# Nanobody design review: N-acetylmuramoyl-L-alanine amidase

The target is a bacterial N-acetylmuramoyl-L-alanine amidase.

Target sequence: MRQITHLVVHCTATPKNTTIASIRRYWKEALGWKSVGYHKIIEANGNIVQLAPDSTITNGVQGHNTTSLHVSYIGGKDEDDRSIQQRQAIAAVLLGWLQKYPKARICGH

Starting nanobody sequence: QVQLVESGGGLVQAEGSLRLSCLVSGDISAGYALGWYRQAPGKQREFVARIDFLDDTEYADSVRGRFTISKDNSKKTLYLQMGSLQPEDTAVYYCRLRQSVTYWGQGTQVTVSS

All structures and changes in binding described here are computed predictions, not measurements.

## 1. Position 28

The first variant changes the binder's isoleucine 28 to leucine in CDR1 (numbering is sequential along each chain). Ile28 shares a backbone hydrogen bond with target Gln62.

With leucine in place, the target is predicted to be engaged better than by the starting design, and this variant becomes the incumbent. Leu28 only grazes target Gly60, Val61 and Gln62, but binder Asp27 gains contact with target Gln62, and binder Arg98 with target Lys77. The benefit may therefore be indirect.

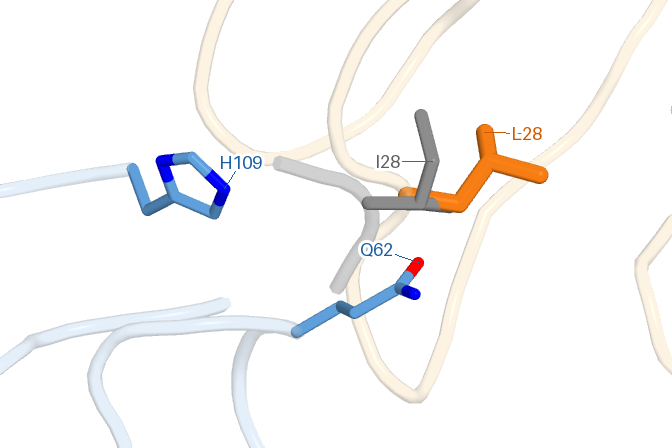
Isoleucine 28 to leucine near target Gln62 and His109, with the old side chain gray, the new one orange and target residues blue. Dashes in these pictures mark polar contacts in a single prediction; the text counts only contacts that most of the models share.

## 2. Positions 27, 53 and 54

This variant combines aspartate 27 to tyrosine in CDR1 with phenylalanine 53 to isoleucine and leucine 54 to isoleucine in CDR2. Asp27 touches target Gln62; Phe53 and Leu54 both meet target Ile23 and Tyr26. Phe53 also reaches target Thr12 and Thr14, and its backbone bonds to Tyr26.

The variant's predicted binding is stronger than the incumbent's, and all three substitutions carry forward. Tyr27 lies against target Val61 and Gln62 and hydrogen-bonds to the Gly60 backbone. Ile53 touches target Thr14 and Tyr26, while Ile54 shifts to target Thr18 and Ser22. Binder Tyr32 and Tyr37 gain hydrogen bonds to target Tyr26 and Asp78, respectively. No single substitution can take the credit.

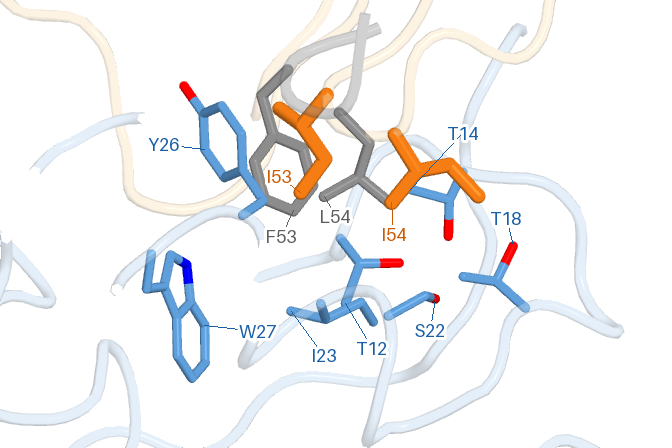
Phenylalanine 53 to isoleucine and leucine 54 to isoleucine, with target Thr14, Thr18, Ser22, Ile23 and Tyr26.

## 3. Position 100

Serine 100 to threonine alters a CDR3 residue that rests against target His109 and hydrogen-bonds to its backbone.

The computed effect on binding is neutral, so the incumbent stays. Thr100 makes the same contacts, suggesting that its extra methyl group fits but adds little.

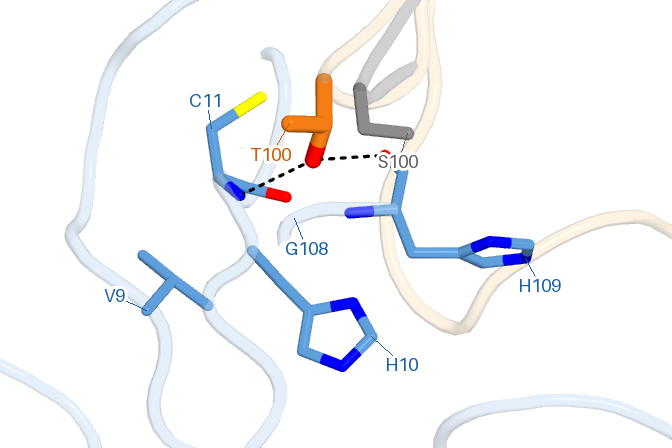
Serine 100 to threonine, with target His10, Cys11 and His109.

## 4. Position 30

Alanine 30 to isoleucine enlarges a CDR1 side chain nestled among target Trp27, Trp33, Gly37 and Tyr38. The alanine's backbone hydrogen-bonds to Trp27.

The predicted binding call is a large loss, and alanine stays. Ile30 touches the same residues but loses that bond. Backbone hydrogen bonds from binder Gly31 to target Tyr38 and binder Tyr32 to target Thr12 also disappear, as does Tyr32's bond to target Tyr26. The branched side chain probably overfills this aromatic pocket and displaces the loop.

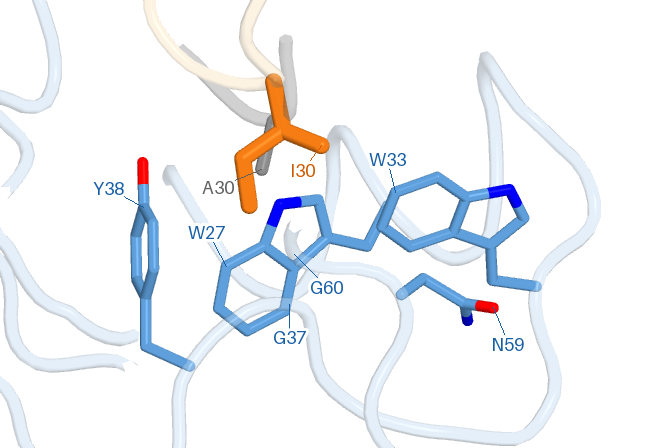
Alanine 30 to isoleucine, with target Trp27, Trp33, Gly37 and Tyr38.

## 5. Position 52

Aspartate 52 to phenylalanine replaces a CDR2 residue that touches target Thr14 and forms a salt bridge with target Lys77.

What this substitution produces in the model is much tighter binding, making the variant the new incumbent. Phe52 lies against target Thr14, Pro15 and Lys77. Covering the proline and the lysine's hydrocarbon stem with an aromatic ring plausibly outweighs an exposed salt bridge, particularly as binder Glu58 still pairs with Lys77.

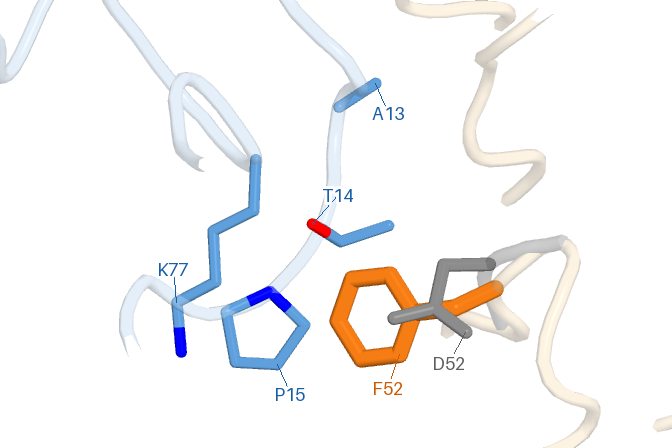
Aspartate 52 to phenylalanine, with target Thr14, Pro15 and Lys77.

## 6. Position 31

Glycine 31 to valine adds a side chain where the CDR1 backbone hydrogen-bonds to target Tyr38.

With valine in place, predicted engagement is far worse than the incumbent's, and glycine stays. Val31 keeps the bond and touches target Thr12, Trp27 and Tyr38, but binder Tyr32 loses its hydrogen bonds to target Thr12 and Tyr26. As at position 30, added bulk seems to unseat the neighboring backbone.

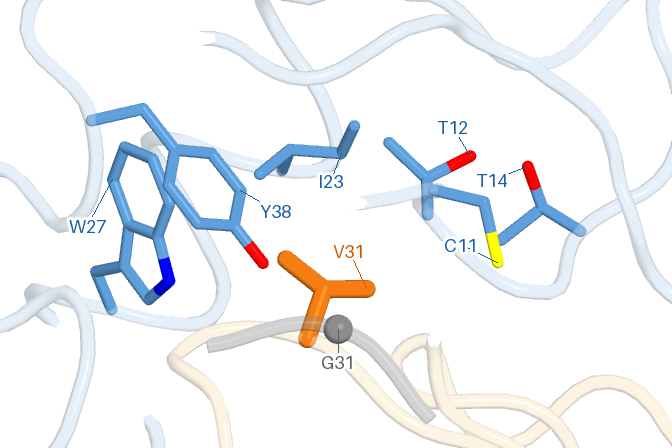
Glycine 31 to valine, with target Thr12, Trp27 and Tyr38.

## 7. Position 54

Isoleucine 54 to glycine removes the CDR2 side chain lying against target Thr18, Ser22 and Ile23.

This variant's modelled binding is weaker than that of the incumbent, which stands. Gly54 only brushes target Ser22 and Tyr26. Lost nonpolar contact with the target helix is the likely cost, perhaps along with a more flexible loop.

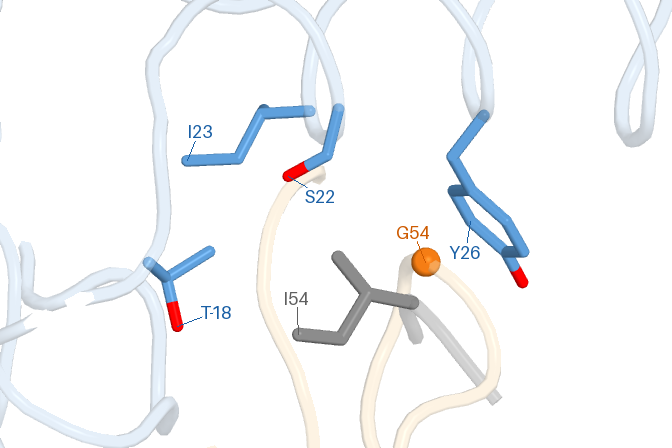
Isoleucine 54 to glycine, with target Thr18, Ser22, Ile23 and Tyr26.

## 8. Positions 33, 53 and 101

This variant makes three substitutions: alanine 33 to tyrosine in CDR1, isoleucine 53 to phenylalanine in CDR2 and valine 101 to glutamine in CDR3. Ala33 skims target Ala13 and Lys77, Ile53 touches target Thr14, Ile23 and Tyr26, and Val101 hardly reaches target His109.

The predicted effect on binding is strongly negative, and none is kept. Tyr33 presses against target Ala13 and Lys77, hydrogen-bonding to the Lys77 backbone and Asp78. Phe53 retains the isoleucine's partners, Gln101 makes no lasting contact, and binder Tyr32 loses target Tyr26. Crowding by Tyr33 is possible, but the cause is not isolated.

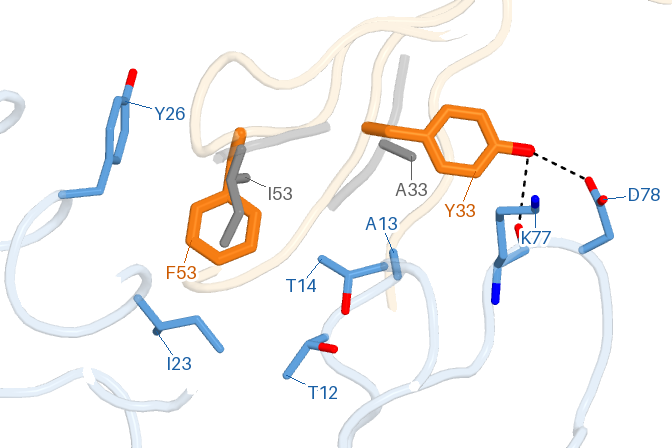
Isoleucine 53 to phenylalanine and alanine 33 to tyrosine, with target Ala13, Thr14, Tyr26, Lys77 and Asp78.

## 9. Position 53

Isoleucine 53 to phenylalanine now comes alone, at the site touching target Thr14, Ile23 and Tyr26.

The computed binding call is no change, so Ile53 stays. Phe53 adds contact with target Thr12, and both its backbone and binder Lys71 hydrogen-bond to target Tyr26. Meanwhile, binder Tyr32 loses Tyr26 and binder Ile54 loses target Thr18. These exchanges appear to cancel, which points to position 33, position 101 or the combination as the previous variant's problem.

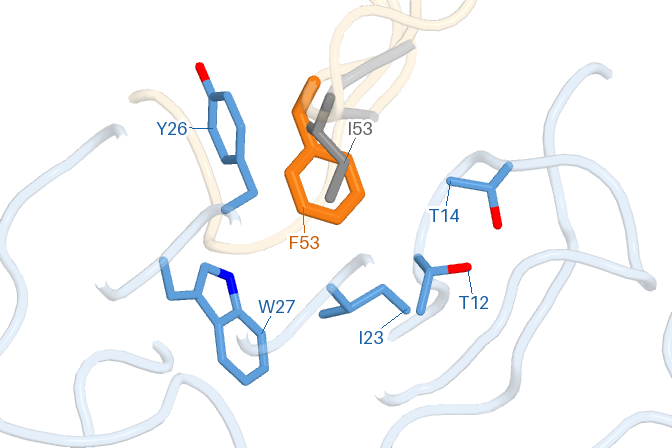
Isoleucine 53 to phenylalanine, with target Thr12, Thr14, Ile23 and Tyr26.

## 10. Positions 50, 54 and 100

Arginine 50 to serine and isoleucine 54 to leucine in CDR2 accompany serine 100 to aspartate in CDR3. Arg50 forms a salt bridge with target Asp78, and Ile54 touches target Thr18, Ser22 and Ile23. In this incumbent, Ser100 meets target His109 and hydrogen-bonds to the Cys11 backbone.

What the combination produces is far weaker predicted binding, and it is dropped. The model cannot place the binder reliably, so there are no contacts to explain the loss.

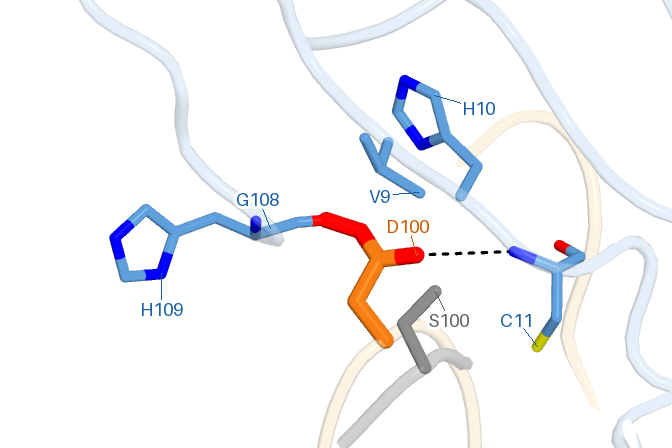
Serine 100 to aspartate, with target His10, Cys11 and His109.

## 11. Position 58

Glutamate 58 to leucine replaces the CDR2 acid paired with target Lys77.

With leucine in place, the target is expected to be engaged far worse, and Glu58 stays. Leu58 has no stable target contact, and no other contact changes. The salt bridge therefore seems important, perhaps because binder position 52 no longer offers the lysine a negative charge.

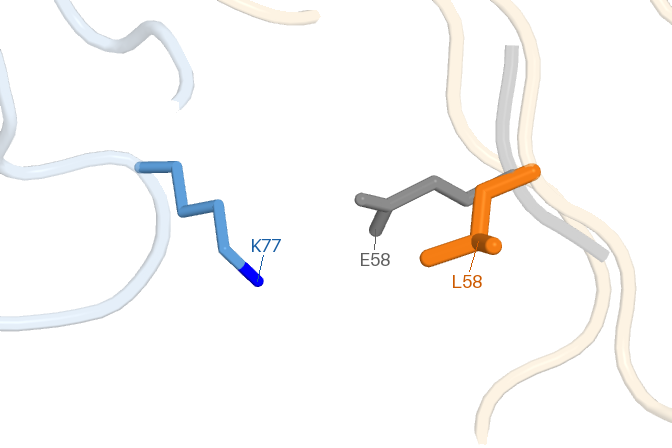
Glutamate 58 to leucine, with target Lys77.

## 12. Position 96

Arginine 96 to glutamate reverses a CDR3 charge. Arg96 holds target Asp78 through a salt bridge and a hydrogen bond to its backbone.

The variant's predicted binding is weaker than the incumbent's, so arginine stays. Glu96 makes no persistent target contact, and binder Arg98 also loses touch with Asp78. The lost pairing and repulsion between acids probably both contribute.

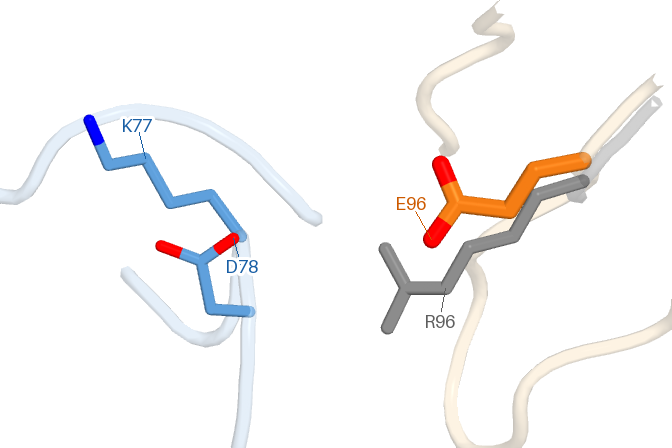
Arginine 96 to glutamate, with target Lys77 and Asp78.

## 13. Position 50

Arginine 50 to glutamine removes a CDR2 charge that pairs with target Asp78 but also sits near the positive target Lys77.

The modelled effect on binding is neutral, leaving the incumbent unchanged. Gln50 hydrogen-bonds to Asp78, while binder Arg96 trades its salt bridge for a bond to the target Lys77 backbone. Relief from repulsion may offset the lost charge pairing.

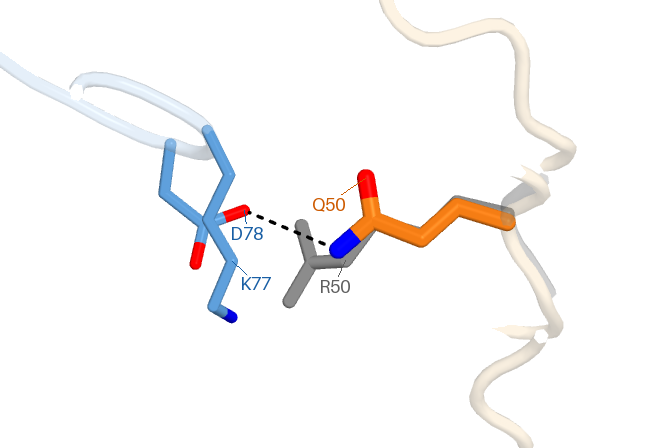
Arginine 50 to glutamine, with target Lys77 and Asp78.

## 14. Position 54

Isoleucine 54 to leucine, now alone, reshapes the side chain touching target Thr18, Ser22 and Ile23.

The predicted binding call is no change, and Ile54 stays. Leu54 settles against target Ser22 and Tyr26. Given the glycine result, this site seems to need nonpolar bulk more than a particular branching. Leucine alone does not account for the loss in variant 10.

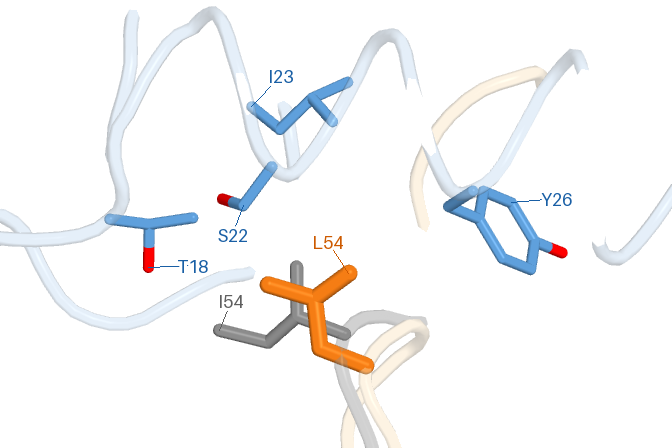
Isoleucine 54 to leucine, with target Thr18, Ser22, Ile23 and Tyr26.

## 15. Position 50

Arginine 50 to tyrosine puts an aromatic ring in place of the charge beside target Lys77 and Asp78.

What tyrosine produces is weaker computed binding, and it is not kept. Tyr50 touches and hydrogen-bonds to target Asp78, which loses its salt bridge with binder Arg96 and its contact with binder Arg98. Glutamine gives up that bridge without penalty, so the bridge alone is no explanation. The rigid ring may fit this polar site less well.

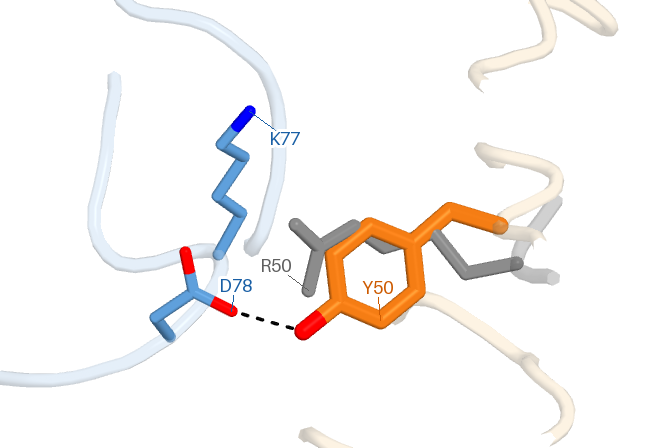
Arginine 50 to tyrosine, with target Lys77 and Asp78.

## 16. Position 98

Arginine 98 to valine shortens a CDR3 residue that hydrogen-bonds to the target Gly76 backbone and lies along Asp78 and Glu79.

With valine in place, the target is predicted to be engaged about as well as by the incumbent, which stays. Val98 only grazes target Ala13, Gly76 and Lys77, while binder Tyr27 gains a hydrogen bond to the target Val61 backbone. The arginine's contacts appear dispensable or readily offset.

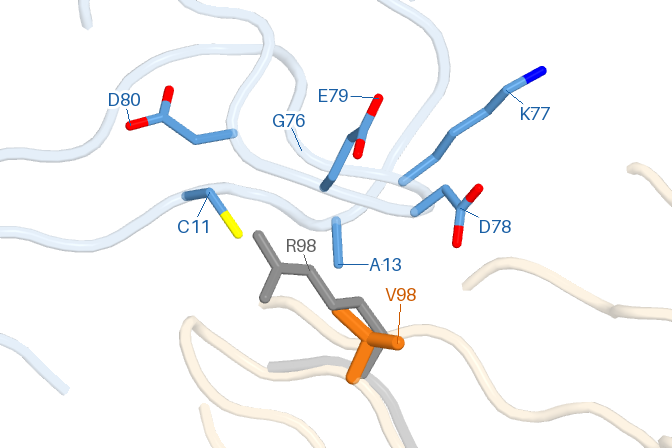
Arginine 98 to valine, with target Ala13, Gly76, Lys77, Asp78 and Glu79.

## 17. Positions 27, 30 and 32

This CDR1 variant combines tyrosine 27 to asparagine, alanine 30 to histidine and tyrosine 32 to isoleucine. Tyr27 touches target Val61 and Gln62 and bonds to His109. Ala30 occupies the target's aromatic pocket, and Tyr32 bonds to target Thr12 and Tyr26.

Predicted binding is far weaker than the incumbent's, and the variant is dropped. No dependable binding geometry emerges. Histidine may overfill the pocket, as isoleucine seems to, but the three effects cannot be separated.

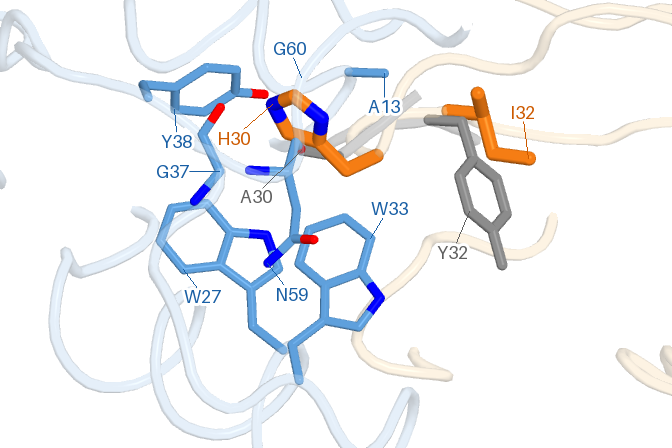
Alanine 30 to histidine and tyrosine 32 to isoleucine, with target Ala13, Trp27, Trp33 and Tyr38.

## 18. Position 53

Isoleucine 53 to valine trims one carbon from the CDR2 side chain touching target Thr14, Ile23 and Tyr26.

The computed effect on binding is strongly negative, so isoleucine stays. Val53 reaches only target Tyr26, and binder Tyr32 no longer rests against that ring. Since phenylalanine and isoleucine perform alike, the likely requirement is enough length to reach target Thr14 and Ile23.

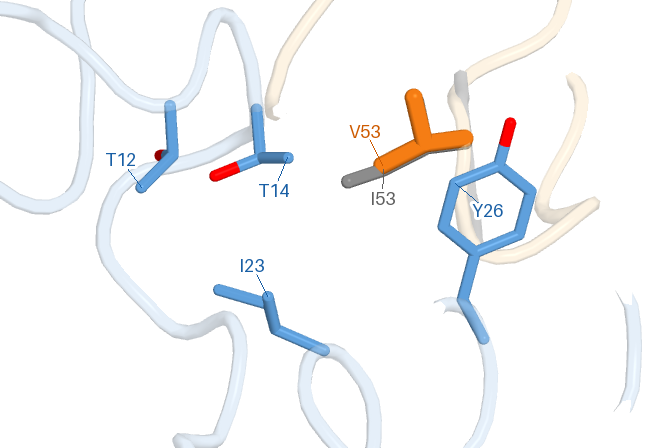
Isoleucine 53 to valine, with target Thr14, Ile23 and Tyr26.

## The final design and what the predictions favor

Variant 5 is the best overall, with far better predicted binding than the start. It carries aspartate 27 to tyrosine, isoleucine 28 to leucine, aspartate 52 to phenylalanine, phenylalanine 53 to isoleucine and leucine 54 to isoleucine.

Final sequence: QVQLVESGGGLVQAEGSLRLSCLVSGYLSAGYALGWYRQAPGKQREFVARIFIIDDTEYADSVRGRFTISKDNSKKTLYLQMGSLQPEDTAVYYCRLRQSVTYWGQGTQVTVSS

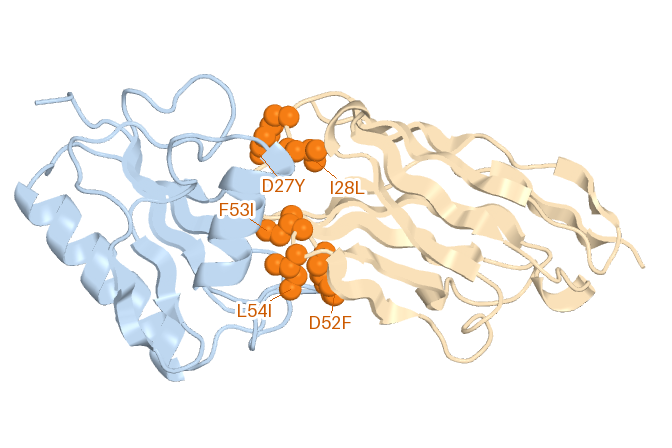
The final complex, with the target pale blue, the binder pale orange and side chains that differ from the start as orange spheres.

In the binder's CDR1, the predictions favor small residues, Ala30 and Gly31, which appear to let the backbone bond to target Trp27, Tyr38 and Thr12. Leucine is preferred to isoleucine at 28. Tyr27 is plausibly helpful, though never tested alone.

In CDR2, they favor nonpolar coverage of the target from Thr14 to Tyr26: phenylalanine at 52, isoleucine or phenylalanine at 53, and isoleucine or leucine at 54.

At target Lys77 and Asp78, they favor complementary binder residues: glutamate at 58 above all, arginine over glutamate at 96, and a flexible hydrogen-bond donor, arginine or glutamine, at 50. Binder position 98 tolerates valine, and 100 tolerates threonine.

The binder changes to avoid, on these predictions, are added bulk at 30 or 31, shorter side chains at 53 or 54, tyrosine at 50, an acid at 96 and loss of the acid at 58.